The target was a flavodoxin-like fold domain-containing protein from Cyanobacteriota.

Target sequence: MKKVLVVLAHPNFEKSRGNRALIEAICELPSVTIHHLYKQYSQWQIDVQAEQALLIQQDLIVFQHPLYWYSVPPLLKKWMDDVLTFGFAFGQDGTALKGKELMPVITTGGLPELYAAGGGANFTISELLRPIQQTATFCGMGYKTPFVVYGFLPQELEIPGAITDEQLFQEANRYRQFLQHYMAG

Starting binder sequence: GPIEVAKELARKFAKVLAKRYSDDGEIYDLKIEQEDDKTVVADVVLDEDNSARVTITIEPLPKPGKLLVIIQSKDANDEPLGGPLPIQLPKSN

Every structure and binding effect described here was computed, not measured.

## Variant 1: position 83

The first substitution was Gly83 to Gln, in a binder loop. Taken alone, it was predicted to tighten binding relative to the starting design. Glycine, having no side chain, had made no lasting contact, whereas glutamine reached the target's Tyr68, whose ring offers a flat surface to rest against. Binder Leu85 also gained a contact with target Pro154. The extra packing probably explained the gain, and Gln83 was carried forward.

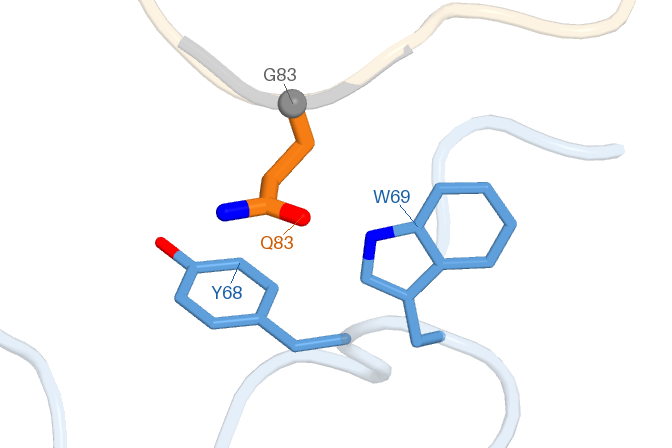
Gly83 to Gln near target Tyr68 and Trp69, with the old binder laid onto the new pose, the old residue gray, the new one orange and target residues blue. These views use one predicted model apiece and draw its polar contacts as dashes; the discussion ignores those that don't recur across predictions.

## Variant 2: positions 12, 16, 19 and 89

Lys12 to Ile, Val16 to Ser and Lys19 to Gln altered the binder's first helix, and Leu89 to Asp its fifth strand. The prediction was a large impairment relative to the best design so far, and none was kept.

The lysines had formed salt bridges with target Glu158 and Glu156, Val16 had rested against Pro154 and Glu156, and Leu89 had grazed Ile159. The variant could not be placed reliably, so its contacts were unknown, but removing two positive charges facing an acidic patch was a plausible cost.

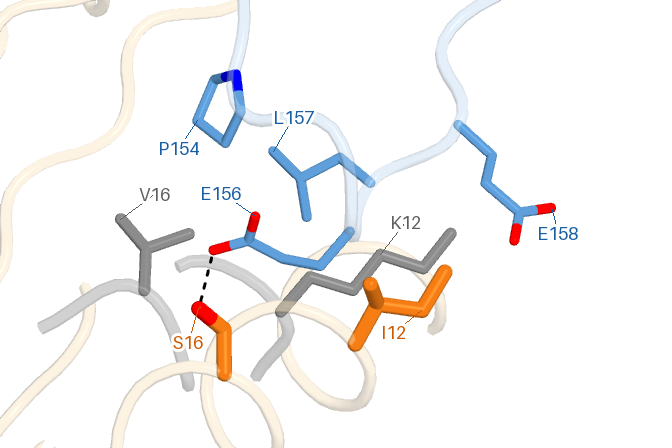
Lys12 to Ile and Val16 to Ser, with target Pro154, Glu156, Leu157 and Glu158.

## Variant 3: positions 62 and 88

Pro62 to Asn, in a loop, accompanied Gln88 to Tyr, in the fifth strand. Judged against the best design so far, the pair greatly diminished predicted binding and was dropped.

Gln88 had lain against target Glu113 and Leu114 while hydrogen bonding to the backbone of Gly120. Tyrosine touched Leu114 and Gly120 but lacked that bond, suggesting that bulk could not replace a well-placed amide. Binder Pro86 also lost target Leu114, and position 62 lost its faint contact with Gly118.

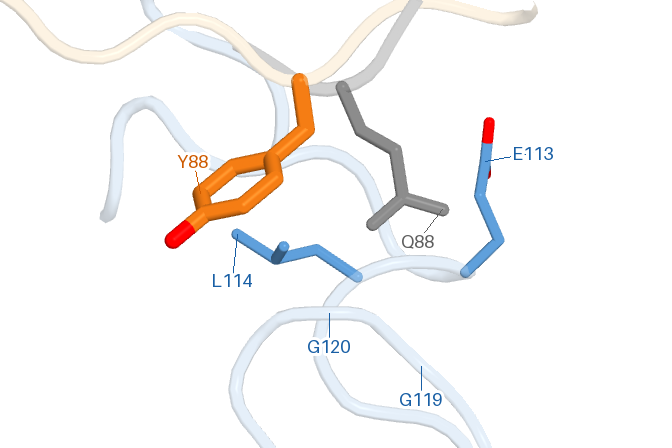
Gln88 to Tyr, with target Glu113, Leu114, Gly119 and Gly120.

## Variant 4: positions 62 and 88

This variant combined Pro62 to Asp with Gln88 to Trp. It was expected to bind far less tightly than the best design so far and was set aside. No dependable binding arrangement emerged. Tryptophan can donate a hydrogen bond, but its rigid rings may have been unable to approach target Gly120 as the slender glutamine had.

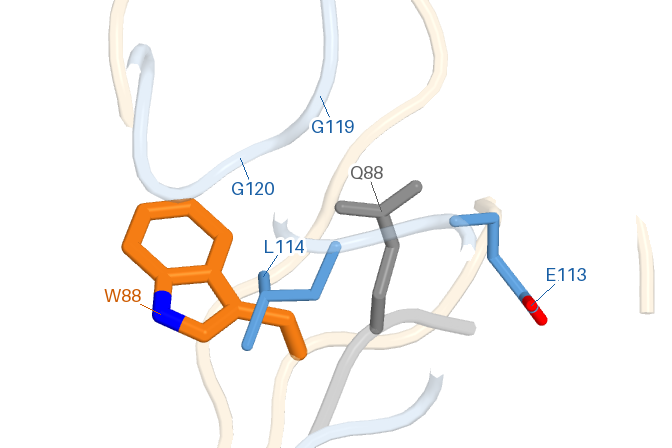
Gln88 to Trp, with target Glu113, Leu114, Gly119 and Gly120.

## Variant 5: positions 61 and 88

The loop substitution Leu61 to Asn came with Gln88 to Thr. The computed effect was a severe impairment, so the best design so far stood.

Asn61 lost leucine's light contacts with target Gly118 through Gly120, and binder Lys12 no longer touched Glu156. Thr88 only brushed target Leu114. Although polar, threonine was probably too short to make glutamine's hydrogen bond.

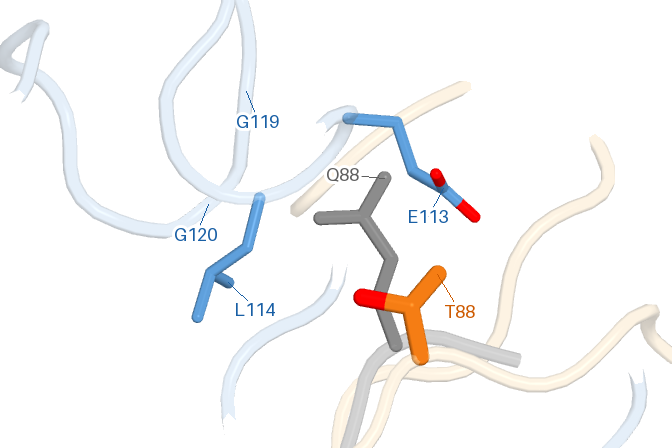
Gln88 to Thr, with target Glu113, Leu114, Gly119 and Gly120.

## Variant 6: positions 16, 66, 68 and 87

Val16 to Gln was joined by Lys66 to Asn and Leu68 to Glu in the fourth strand, and Ile87 to Tyr in the fifth. Against the best design so far, the set sharply reduced modelled binding and was discarded.

Binder Val16 had contacted target Pro154 and Glu156, Leu68 had met Gly120, and Ile87 had met Ile159, while Lys66 had no stable partner. The variant's placement was uncertain, but exchanging three aliphatic side chains for more polar ones may have spoiled their fit.

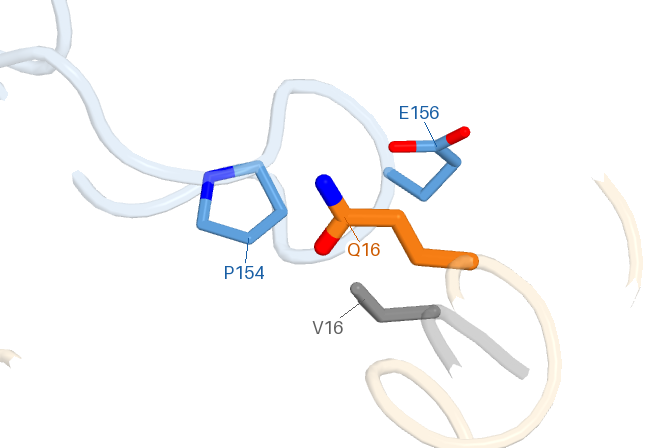
Val16 to Gln, with target Pro154 and Glu156.

## Variant 7: positions 61 and 88

Leu61 to Thr was paired with Gln88 to Arg. The variant was predicted to bind much less tightly than the best design so far and was not kept.

Arginine might have seemed a natural partner for target Glu113, yet no convincing complex formed in the model. Four different replacements now pointed to a need for glutamine's particular length and amide, although each had come with a loop substitution that could have shared the blame.

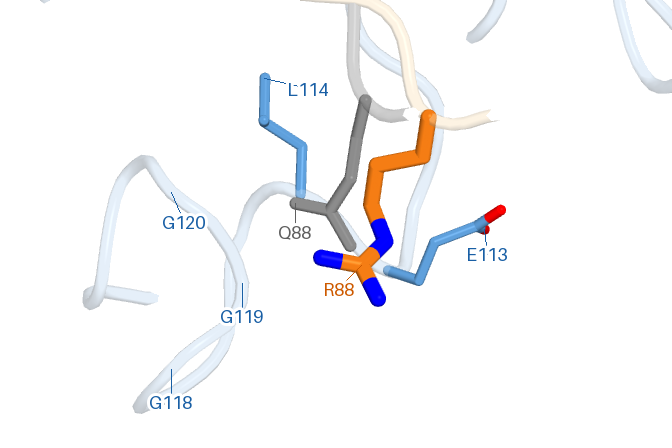
Gln88 to Arg, with target Glu113, Leu114 and Gly118 through Gly120.

## Variant 8: positions 63 and 85

Lys63 to Arg changed a loop, and Leu85 to Phe the fifth strand. The predicted result was an impairment, and neither was retained. Arginine preserved lysine's contact with target Gly118. Leu85 had touched both Leu153 and Pro154 on the target, but phenylalanine met only Pro154, hinting that a flat ring fitted less well than a branched chain.

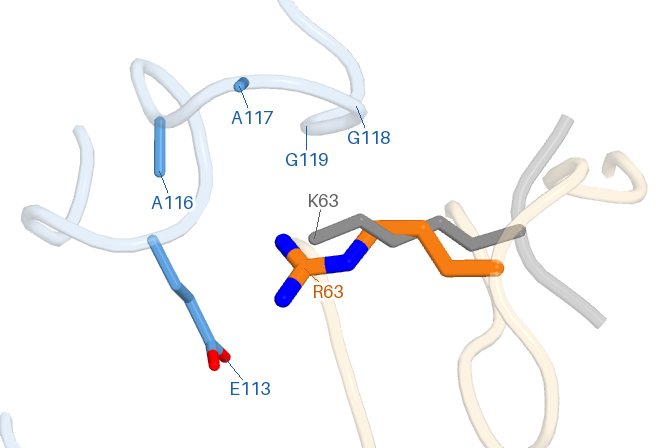
Lys63 to Arg, with target Glu113 and Ala116 through Gly119.

## Variant 9: positions 13, 16, 19 and 89

Phe13 to Val, Val16 to His and Lys19 to Tyr, all in the first helix, came with Leu89 to Tyr. Compared with the best design so far, they gave far weaker computed binding and were dropped.

With no trustworthy placement, only the old contacts offered clues. Valine may have fallen short of target Leu157, which Phe13 had reached, and histidine may have crowded Pro154. Tyr19 could not preserve the salt bridge to Glu156, and Tyr89 added bulk where leucine had skimmed Ile159.

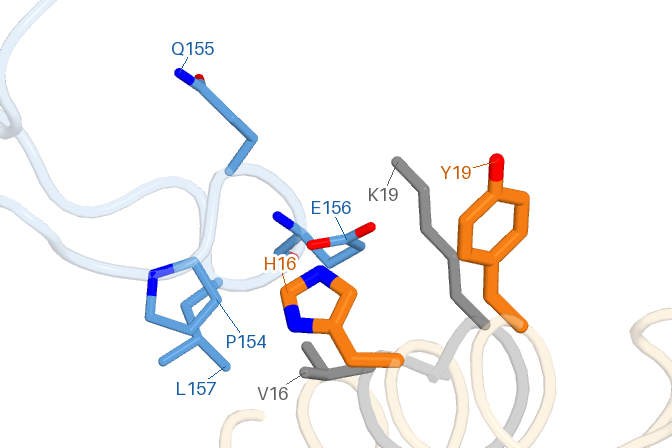
Val16 to His and Lys19 to Tyr, with the variant laid onto the earlier design's pose beside target Pro154 through Leu157.

## Variant 10: positions 9, 12, 63 and 68

Leu9 to Phe and Lys12 to His, in the first helix, accompanied Lys63 to His and Leu68 to Tyr. This variant was expected to bind much more weakly, leaving the best design so far unchanged.

Its position on the target was unresolved. Mostly neutral histidine would poorly replace Lys12's salt bridge to target Glu158. Rings might also have fitted badly where Leu9 had grazed target Leu157 and Ile159, Lys63 had met Gly118, and Leu68 had met Gly120.

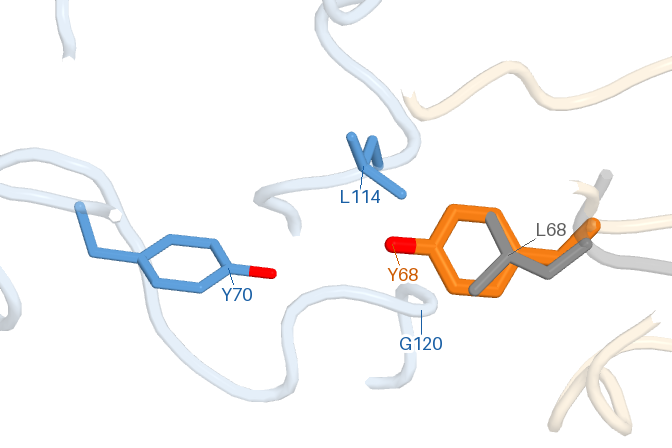
Binder Leu68 to Tyr, with target Tyr70, Leu114 and Gly120.

## Variant 11: positions 13 and 86

Phe13 to Met was combined with Pro86 to Ala, in the fifth strand. The prediction was an improvement on the best design so far, and both were carried forward.

The contacts did not explain the gain, since position 13 still touched target Leu157 and position 86 still touched Leu114. Flexible methionine may have settled more comfortably, or removing proline may have eased the strand's backbone.

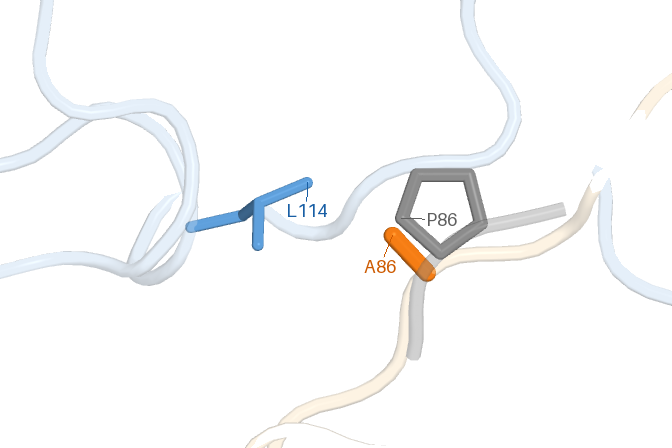
Pro86 to Ala, with target Leu114.

## Variant 12: positions 13 and 85

Next came Met13 to Leu and Leu85 to Lys. Judged against the best design so far, they greatly diminished predicted binding and were discarded. Leu13 maintained the contact with target Leu157, but Lys85 only skimmed Leu153 and Pro154. Putting a charge against that nonpolar patch seemed the likelier cause, though it was not tested separately.

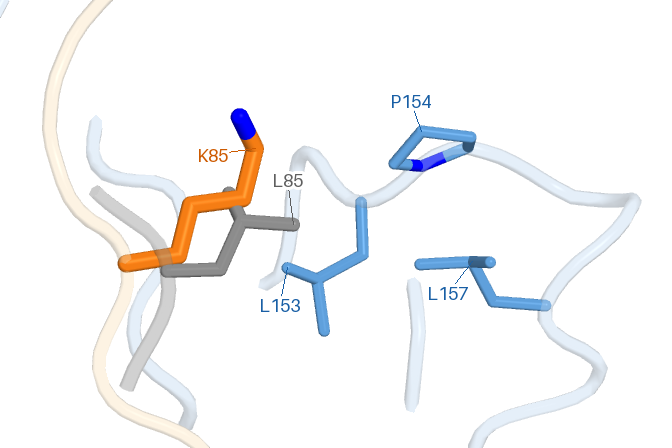
Leu85 to Lys, with target Leu153, Pro154 and Leu157.

## Variant 13: positions 27 and 78

Ile27 to Val and Asp78 to Gly both lay in binder loops. The variant was predicted to bind about as tightly as the best design so far and was not adopted. Neither position consistently touched the target before or after, which probably explained the lack of effect.

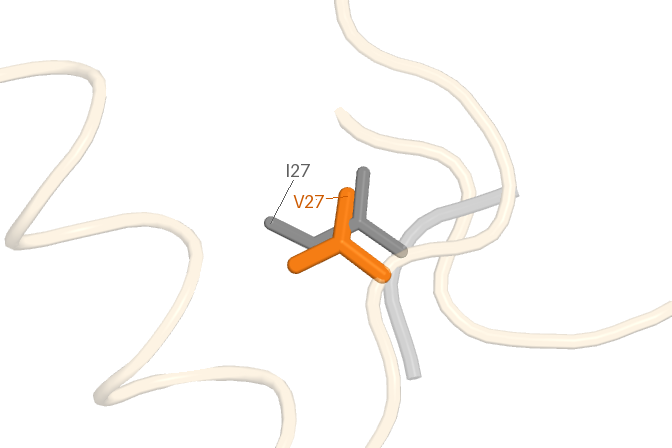
Ile27 to Val, with no target residue near enough to draw.

## Variant 14: positions 53 and 83

Arg53 to His, in the third strand, accompanied Gln83 to Leu. The computed outcome was roughly a wash, so neither was kept. Position 53 stayed out of the interface. Leu83 retained target Tyr68 and added Trp69, a reminder that an extra contact need not improve a design.

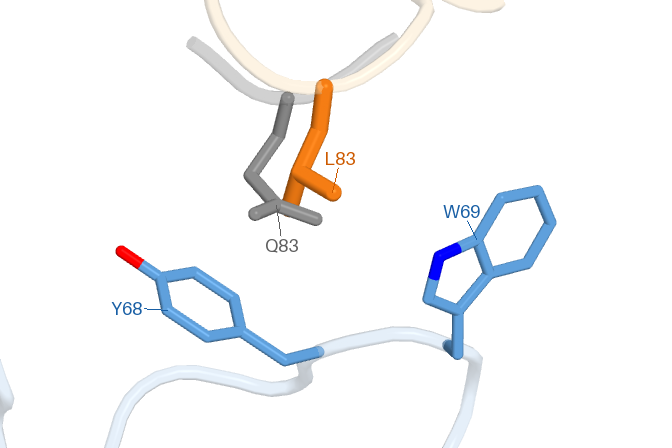
Gln83 to Leu, with target Tyr68 and Trp69.

## Variant 15: position 20

Arg20 to Glu reversed a charge in the first helix. Relative to the best design so far, it left modelled binding essentially unchanged and was not adopted. Arginine had grazed target Pro154, whereas glutamate formed a salt bridge with the target's Lys15. Such pairs often gain little because both charges must give up some contact with water.

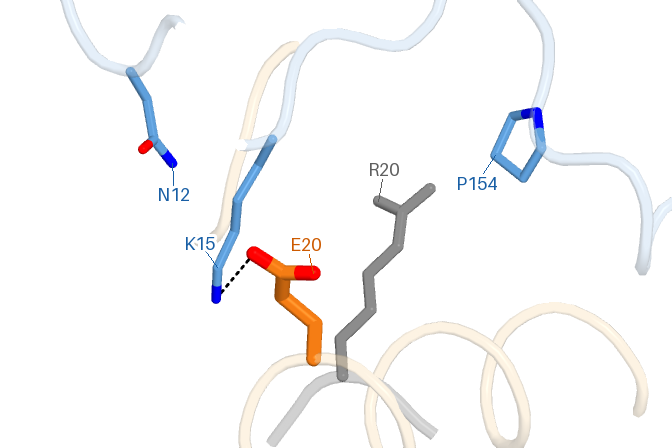
Arg20 to Glu, with target Asn12, Lys15 and Pro154.

## Variant 16: positions 5, 19, 20 and 67

Val5 to Thr, Lys19 to Arg and Arg20 to Glu, in the first helix, came with Leu67 to Ile in the fourth strand. Taken together, they were predicted to give tighter binding than the best design so far, and all were kept.

Arg19 preserved the salt bridge to target Glu156 and also lay against that residue. The binder's own Lys15 gained a contact with Glu156, and its Lys66 formed a salt bridge with target Glu113. Thr5, Glu20 and Ile67 had no stable target partner. Closer engagement of the two target glutamates was a plausible explanation, but no single substitution could be credited.

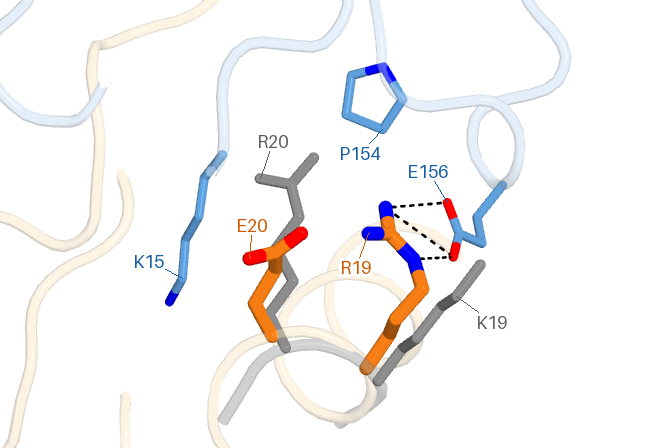
Lys19 to Arg and Arg20 to Glu, with target Lys15, Pro154 and Glu156.

## What the predictions favored

Variant 16 was the best overall, with far better predicted binding than the starting design.

Final binder sequence: GPIETAKELARKMAKVLAREYSDDGEIYDLKIEQEDDKTVVADVVLDEDNSARVTITIEPLPKPGKILVIIQSKDANDEPLGQPLAIQLPKSN

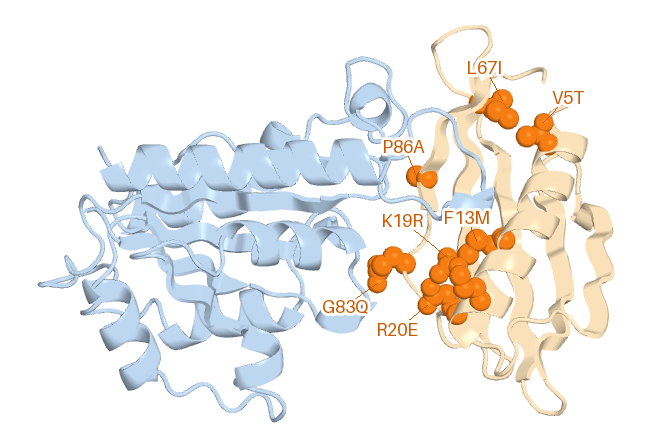
The final complex, with the target pale blue, the binder pale orange and side chains that differ from the start as orange spheres.

The predictions favored an interface carried mainly by the binder's first helix and fifth strand. The helix offered positive side chains at 12 and 19 to target Glu158 and Glu156, and nonpolar ones at 13 and 16 to Leu157 and Pro154. The strand offered aliphatic side chains, with Leu85 against target Pro154, Ala86 against Leu114, and Ile87 against Leu153 and Ile159, while Gln88 hydrogen bonded to the Gly120 backbone. In support, binder Lys66 paired with target Glu113, Leu68 met Gly120, Pro84 met Trp69, and either glutamine or leucine at 83 suited target Tyr68.

The predictions disfavored variants that replaced Gln88, removed the positive charge at 12 or 19, or put polar, charged or aromatic side chains at 16, 68, 85 or 87. Those substitutions always came in combinations, so the warnings were firmer for the sets than for any one residue.